The target was the archaeal large ribosomal subunit protein uL23.

Target sequence: MNPSEVLKYPVSTEKAIRMMESQNKLVFIVDKKSKKADVKKAFEKAFQVKVMEVKTAISPAGIKRAYIKLSPETPALDIATQLGMM

Starting minibinder sequence: MEELKKIAEKYIGKKEAEEAVKEAEEKYKKAKEFAKKLNLPPSADGVQIFLAVVEEMYGPEAAYKIYKEIENQ

The predicted pose of the binder on its target:
């Protein structure tokens, strides 16, 4: 899958913000056809960081969210600030 | 977004549908900015953004009902 089509936009709900702070995770809306590996590659390329783990979930309405855990070397809050989420 | 608002009104109410459209339009604008910051082509989908907003604001059941009606259009 084309990496440029994978990441759509970040999620900034209260729960997503808590994950940034407590688990060093970011939540993104991603293309429904993307796989965990596609998300990892796309995110690492876009932000030049190491991703430790990606988990995905599809809602009944067909919205795929990716839960992206970053290396401890990269605080998720730093990425969030770069994106204007905070 | 006007068609999406009318469909949503059936399931979450007129005032709530207006708030969801406003939030979805703002998120759509931010998604374009996100793609631009990262030198990515825009890939955001207005319908998907609206459904994600409804899901976040009013729950997954409401979003699902709206989604099913859109699918039947």
């Amino acid at each position: 899958m084309n990496p440029s089509e994978v990441l759509k936009y970040p999620v900034s709900t209260e729960k997503a913000i808590r994950m940034m702070e407590s688990q060093n995770k970011l939540v993104f809306i991603v293309d429904k056809k993307s796989k965990k590996a596609d998300v990892k590659k796309a995110f690492e390329k876009a932000f030049q960081v190491k991703v430790m783990e990606v988990k995905t979930a599809i809602s009944p309405a067909g919205i795929k969210r990716a839960y992206i855990k970053l290396s401890p070397e990269t605080p998720a809050l730093d990425i969030a600030t770069q994106l204007g989420m905070m | 977004m006007e068609e999406l608002k009318k469909i949503a009104e059936k399931y979450i109410g007129k005032k709530e549908a207006e708030e969801a459209v406003k939030e979805a339009e703002e998120k759509y604008k931010k998604a374009k900015e996100f793609a631009k910051k990262l030198n990515l082509p825009p890939s955001a989908d207005g319908v998907q953004i609206f459904l994600a907003v409804v899901e976040e604001m009013y729950g997954p059941e409401a979003a699902y009902k709206i989604y099913k009606e859109i699918e039947n259009q």

All structures and binding effects described here were predicted by computation, not measured in a laboratory.

## Variant 1: E55→T

The E55→T variant showed much poorer predicted binding than the starting design. From binder helix 3, E55 had formed a hydrogen bond with target S59 and a salt bridge with target R65. Threonine is shorter and uncharged, so it probably could not replace these interactions. The variant could not be placed reliably on the target, and the starting design remained the current lead.

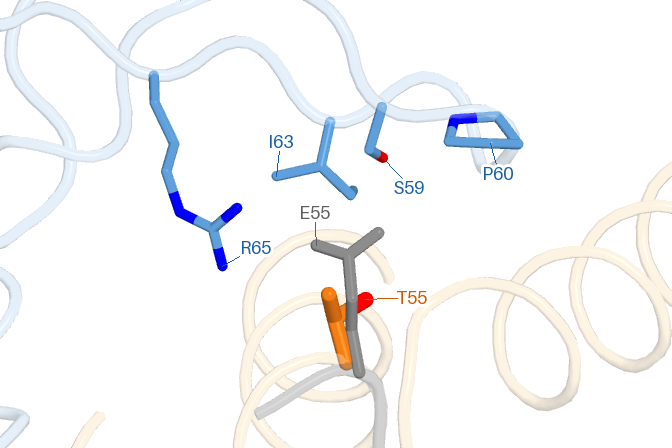
Binder E55→T beside target S59, P60, I63 and R65, with the old side chain in gray, the new one in orange and target residues in blue. In every panel, a dashed line is a polar contact in that particular model; the text counts only contacts that most of the models share.

## Variant 2: L38→D

For L38→D, the computed result was weaker binding to the target. L38, in binder helix 2, had rested against target F47; with aspartate, the binding geometry became uncertain. A charged carboxylate is costly to strip of water and was presumably a poor partner for this nonpolar ring. The mutation was dropped.

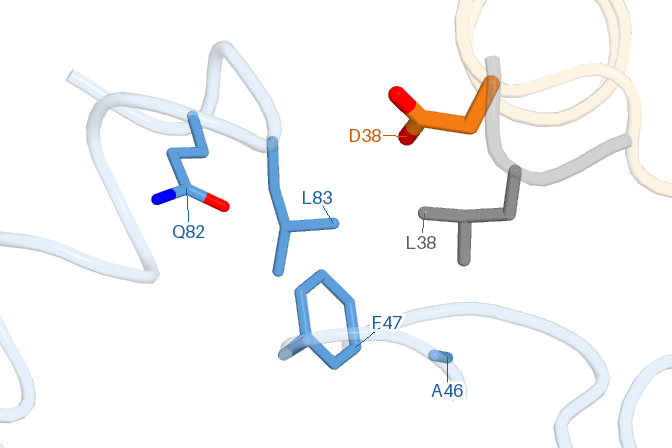
Binder L38→D with target A46, F47, Q82 and L83.

## Variant 3: Q48→T + P60→E

The predicted verdict on Q48→T + P60→E was a greatly improved binder. In binder helix 3, T48 kept the glutamine's packing against target I63 but gave up its hydrogen bond to target K8. In helix 4, where the binder's proline had made no stable target contact, E60 lay against the target's own P60.

Elsewhere, binder D45 gained a salt bridge with target K8, binder S43 a hydrogen bond to the backbone of target L7, and binder E55 packing against target I63. The shorter threonine may have freed the lysine for a charged partner, but neither mutation could be credited alone. Both were carried forward in the current lead.

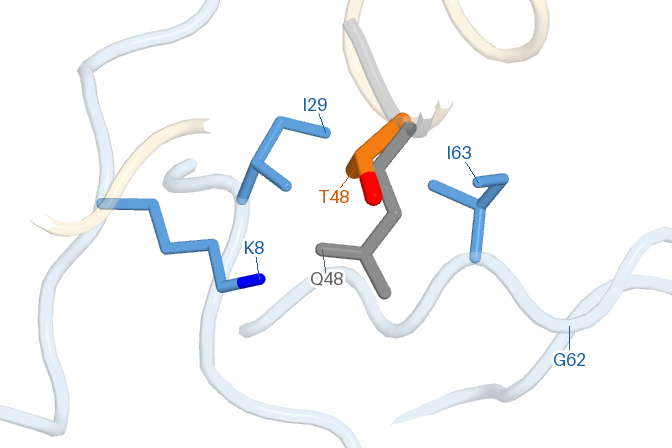
Binder Q48→T with target K8, I29, G62 and I63.

## Variant 4: A52→I + E55→T

Next came A52→I + E55→T, which was predicted to hurt binding severely. A52, in binder helix 3, had only grazed target Y9, I29, I63 and R65, while binder E55 had engaged target S59, I63 and R65. No dependable complex emerged, and the pair was discarded. Because E55→T had already been damaging alone, this result said little about isoleucine at position 52.

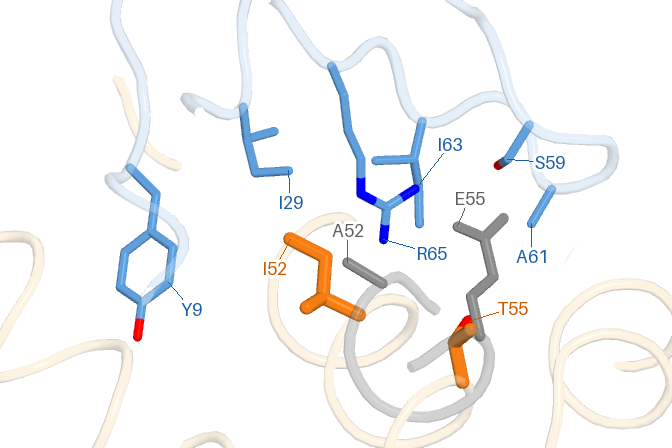
Binder A52→I + E55→T with target Y9, I29, S59, A61, I63 and R65.

## Variant 5: L38→I

The L38→I variant showed essentially unchanged binding in the prediction. Isoleucine preserved the contact with target F47 and also reached target A46, while binder A44 settled against target K8. Unlike aspartate, a second hydrophobic residue appeared to suit this site. The added contacts brought no clear advantage, however, and the current lead kept leucine.

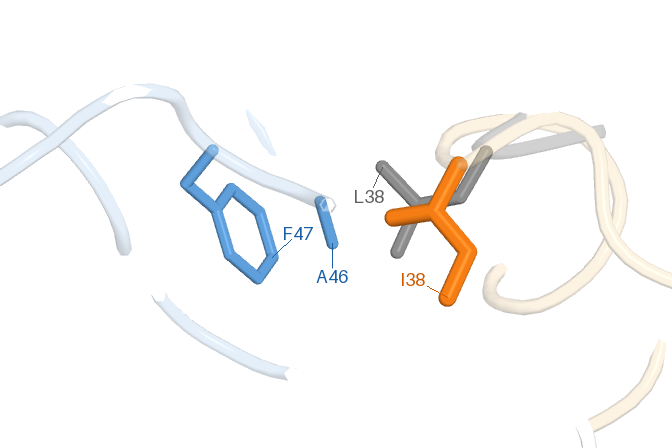
Binder L38→I with target A46 and F47.

## Variant 6: A52→I

Computation for A52→I alone gave far weaker binding to the target. Where alanine had barely reached the surface, isoleucine pressed against target Y9, I29 and I63. Meanwhile, binder T48, L51 and E55 all lost their packing against target I63. The larger side chain probably acted as a wedge, making its own contacts at the expense of its neighbours on helix 3. Alanine was retained.

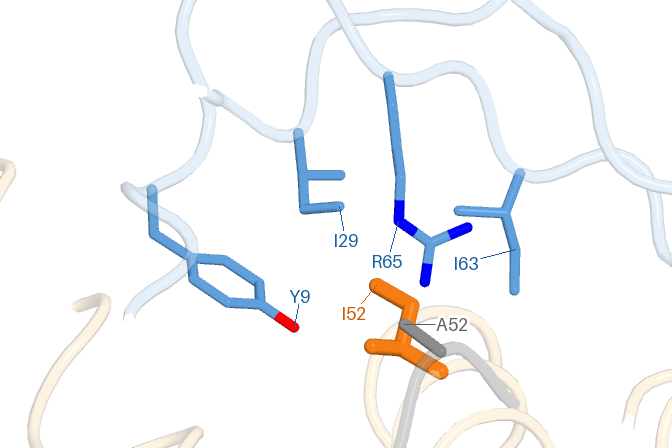
Binder A52→I with target Y9, I29, I63 and R65.

## Variant 7: A31→Q

The A31→Q variant was predicted to be an impaired binder. In binder helix 2, glutamine kept alanine's contact with target Y9, and it added both packing against target K8 and a hydrogen bond to that residue's backbone. However, binder F34 lost contact with target K8, and binder S43 lost its hydrogen bond to target L7. Accommodating the longer side chain seemed to cost more than it returned, so it was not kept.

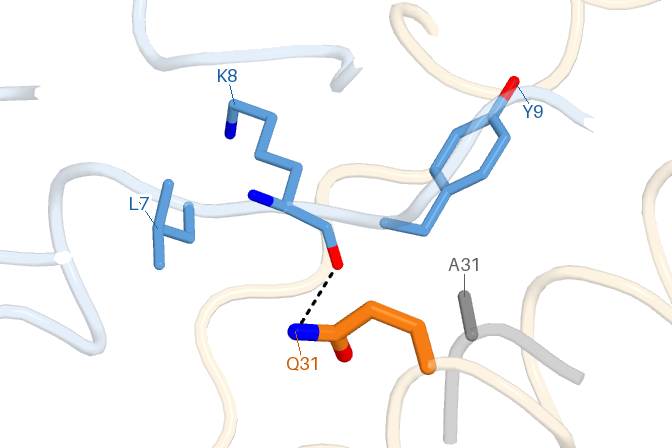
Binder A31→Q with target L7, K8 and Y9.

## Variant 8: K37→F + E60→L

The next case, K37→F + E60→L, hurt modelled binding badly. K37, in binder helix 2, had only brushed target Q82, L83 and G84, whereas phenylalanine packed against target F47, Q82 and L83. Binder S43 also gained a hydrogen bond to the backbone of target S4.

On the other hand, binder L60 merely skimmed target S59 and P60, losing the glutamate's firmer contact with that proline, and binder E55 came away from target I63. Either mutation could have caused the decline, and neither was carried forward.

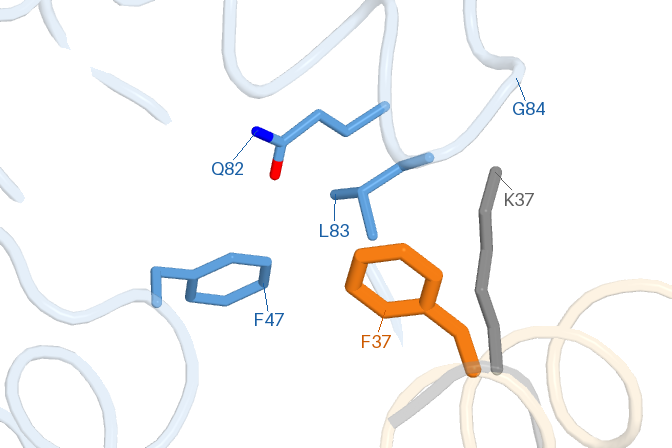
Binder K37→F with target F47, Q82, L83 and G84.

## Variant 9: E60→W

The E60→W variant showed poorer predicted binding. Tryptophan lay against target P60, as glutamate had, but binder E55 again lost its packing against target I63. That loss had now accompanied both hydrophobic replacements at binder position 60, suggesting that glutamate helped to seat the adjoining helix. The current lead kept E60.

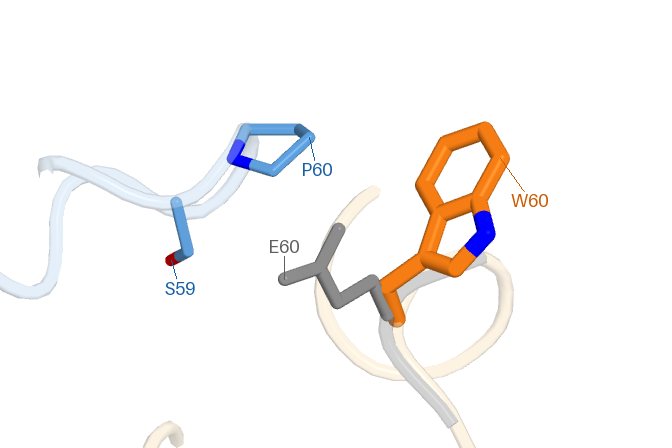
Binder E60→W with target S59 and P60.

## Variant 10: L40→V

For L40→V, the computed result was tighter binding to the target. This binder loop position touched target S4 both before and after the mutation. Its neighbour P41 lost contact with that serine, while binder L38 gained contact with target A46. The smaller valine may have let the end of helix 2 fit more closely. This variant became the current lead.

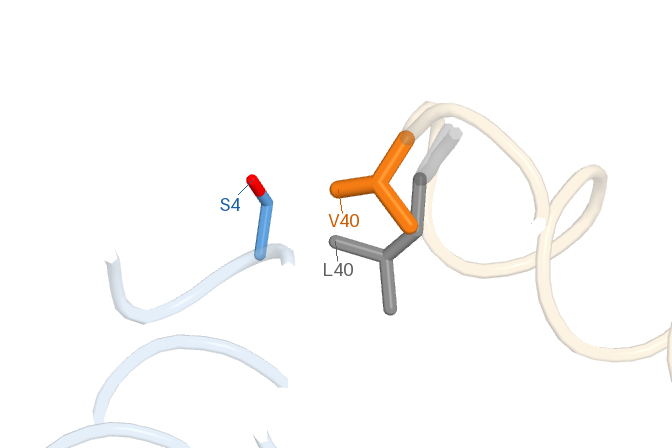
Binder L40→V with target S4.

## Variant 11: F34→M

The predicted verdict on F34→M was an impaired binder. From binder helix 2, F34 had nestled among target L7, K8, Y9, P10, F28 and L83; methionine held only Y9, F28 and L83. Binder A31 also lost contact with target Y9. New packing of binder S43 against target E5 and binder A44 against target K8 did not compensate. A flexible chain probably filled this site less well than a flat ring, and phenylalanine stayed.

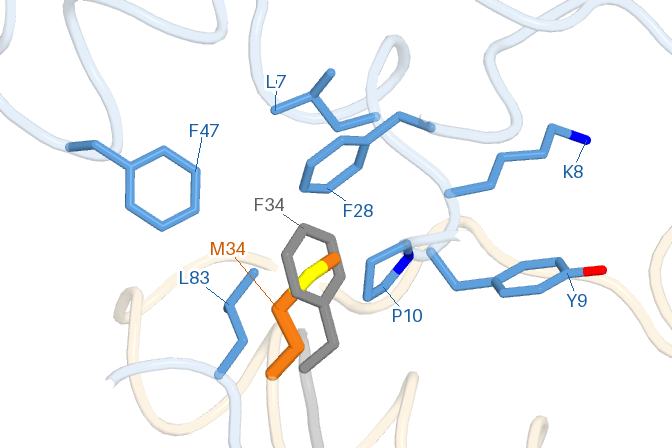
Binder F34→M with target L7, K8, Y9, P10, F28, F47 and L83.

## Variant 12: S43→Y + E56→F

Then came S43→Y + E56→F, which greatly reduced predicted binding. Binder loop residue S43 had hydrogen-bonded to the backbone of target L7, while E56, in binder helix 3, had touched target T13 and formed a salt bridge with target R65. The variant had no well-defined bound position and was set aside. Crowding at the loop, loss of the charge pair, or both might have been responsible.

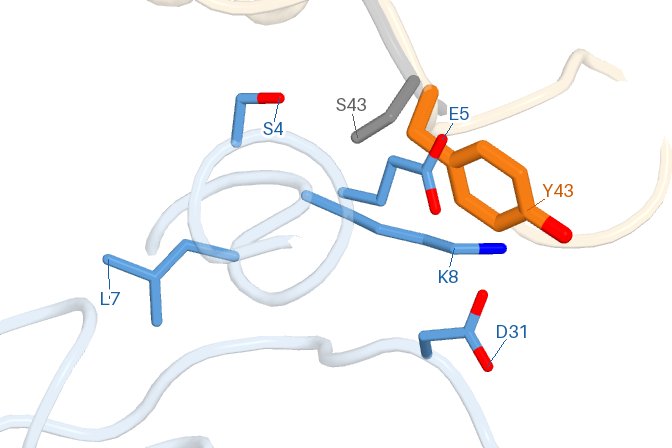
Binder S43→Y, superimposed on the earlier design's pose, with target S4, E5, L7, K8 and D31.

## Variant 13: E56→L

The E56→L variant showed far poorer modelled binding. Leucine maintained contact with target T13 but could not form the salt bridge with target R65. Binder E55 also lost its packing against target I63, although binder K37 gained contact with target L83. Position 56 thus appeared to need its negative charge as well as its bulk, and glutamate was retained.

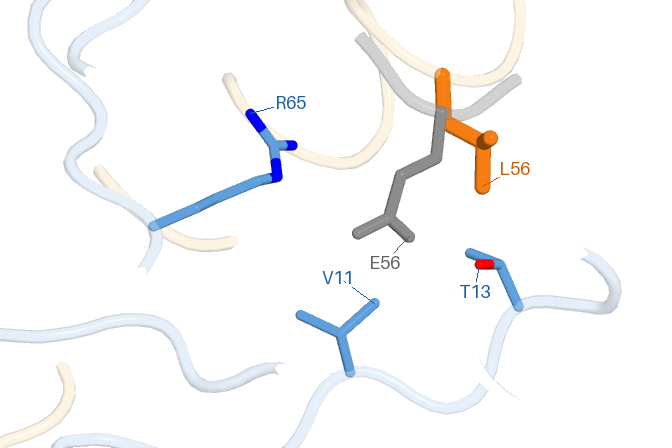
Binder E56→L with target V11, T13 and R65.

## Variant 14: E26→K

Computation for E26→K gave practically unaltered binding to the target. Neither side chain at this position in binder helix 2 made a lasting target contact, which probably explained why even a charge reversal was tolerated. The current lead was unchanged.

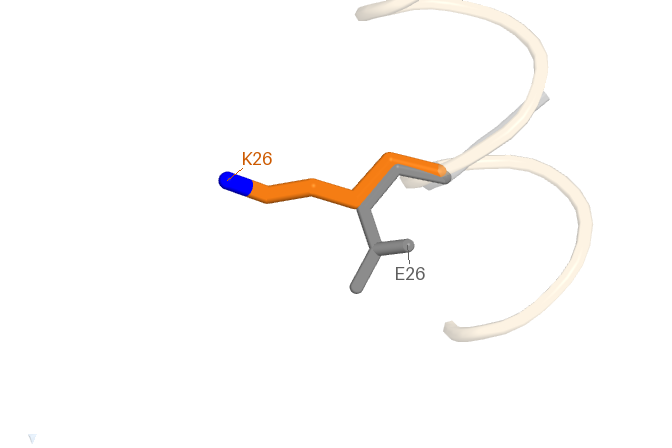
Binder E26→K, with no target residue near enough to be drawn.

## Variant 15: L38→I

On a background that now included V40, L38→I was predicted to yield an improved binder. Isoleucine contacted target A46 and F47, just as leucine had, while binder K37 gained packing against target L83. The same mutation had been neutral before L40→V, so its value appeared to depend on the nearby loop, perhaps through a small shift at the end of helix 2. This variant became the current lead.

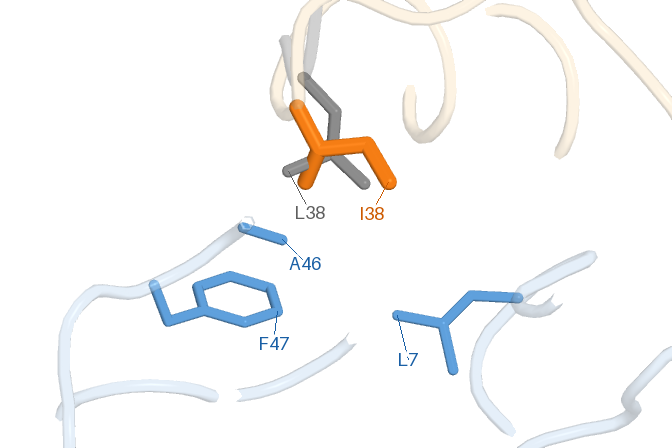
Binder L38→I with target L7, A46 and F47.

## Variant 16: F34→Y + I49→A

The pair F34→Y + I49→A was predicted to hurt binding severely. Of the phenylalanine's broad set of partners, tyrosine kept only target L83. In binder helix 3, A49 scarcely reached target Y9, against which isoleucine had packed. Binder K37 also lost its packing against target L83 and its hydrogen bond to that residue's backbone. The added hydroxyl may have suited the largely nonpolar site poorly, and alanine may have left a gap, but these effects could not be separated. Neither mutation was kept.

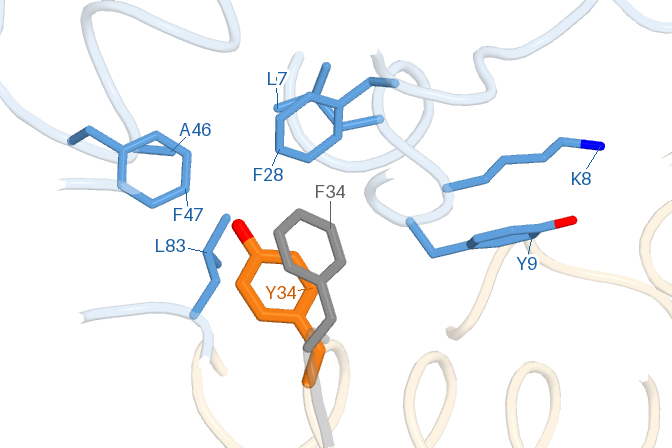
Binder F34→Y with target L7, K8, Y9, F28, A46, F47 and L83.

## What the predictions favored

The best design was variant 15, which carried L38→I + L40→V + Q48→T + P60→E and was predicted to bind far better than the starting design.

Final sequence: MEELKKIAEKYIGKKEAEEAVKEAEEKYKKAKEFAKKINVPPSADGVTIFLAVVEEMYGEEAAYKIYKEIENQ

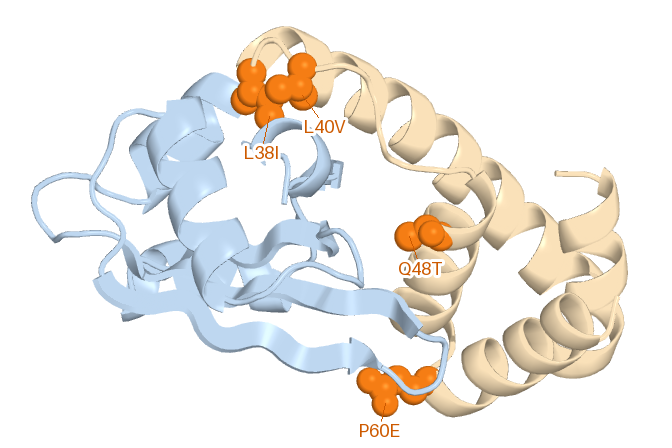
The whole final complex, with the target in pale blue, the binder in pale orange and side chains that differ from the start as orange spheres.

The predictions favored a binder that combined close hydrophobic packing with acidic partners for the target's basic residues. In binder helix 2, this meant phenylalanine at 34, against target L7 to P10, F28 and L83, and a branched hydrophobic residue at 38, against target A46 and F47. Isoleucine did best there when paired with valine at 40. In the final model, binder K37 also hydrogen-bonded to the backbone of target Q82 and L83.

In binder helix 3, glutamates were favored at 55 and 56, both paired with target R65. Binder I49 covered target Y9, and binder T48 and L51 covered target I63. Binder T48 and E60 were favored as a pair, arriving together with the salt bridge from binder D45 to target K8. Binder Y64 and Y67, which were never varied, rested against target P60 and A61.

The predictions argued against enlarging binder A31 or A52, placing aspartate at 38, exchanging E60 for a bulky hydrophobic residue, replacing F34, or removing the charge at 55 or 56. New contacts offered no predicted benefit when they displaced the packing around target K8, Y9 and I63.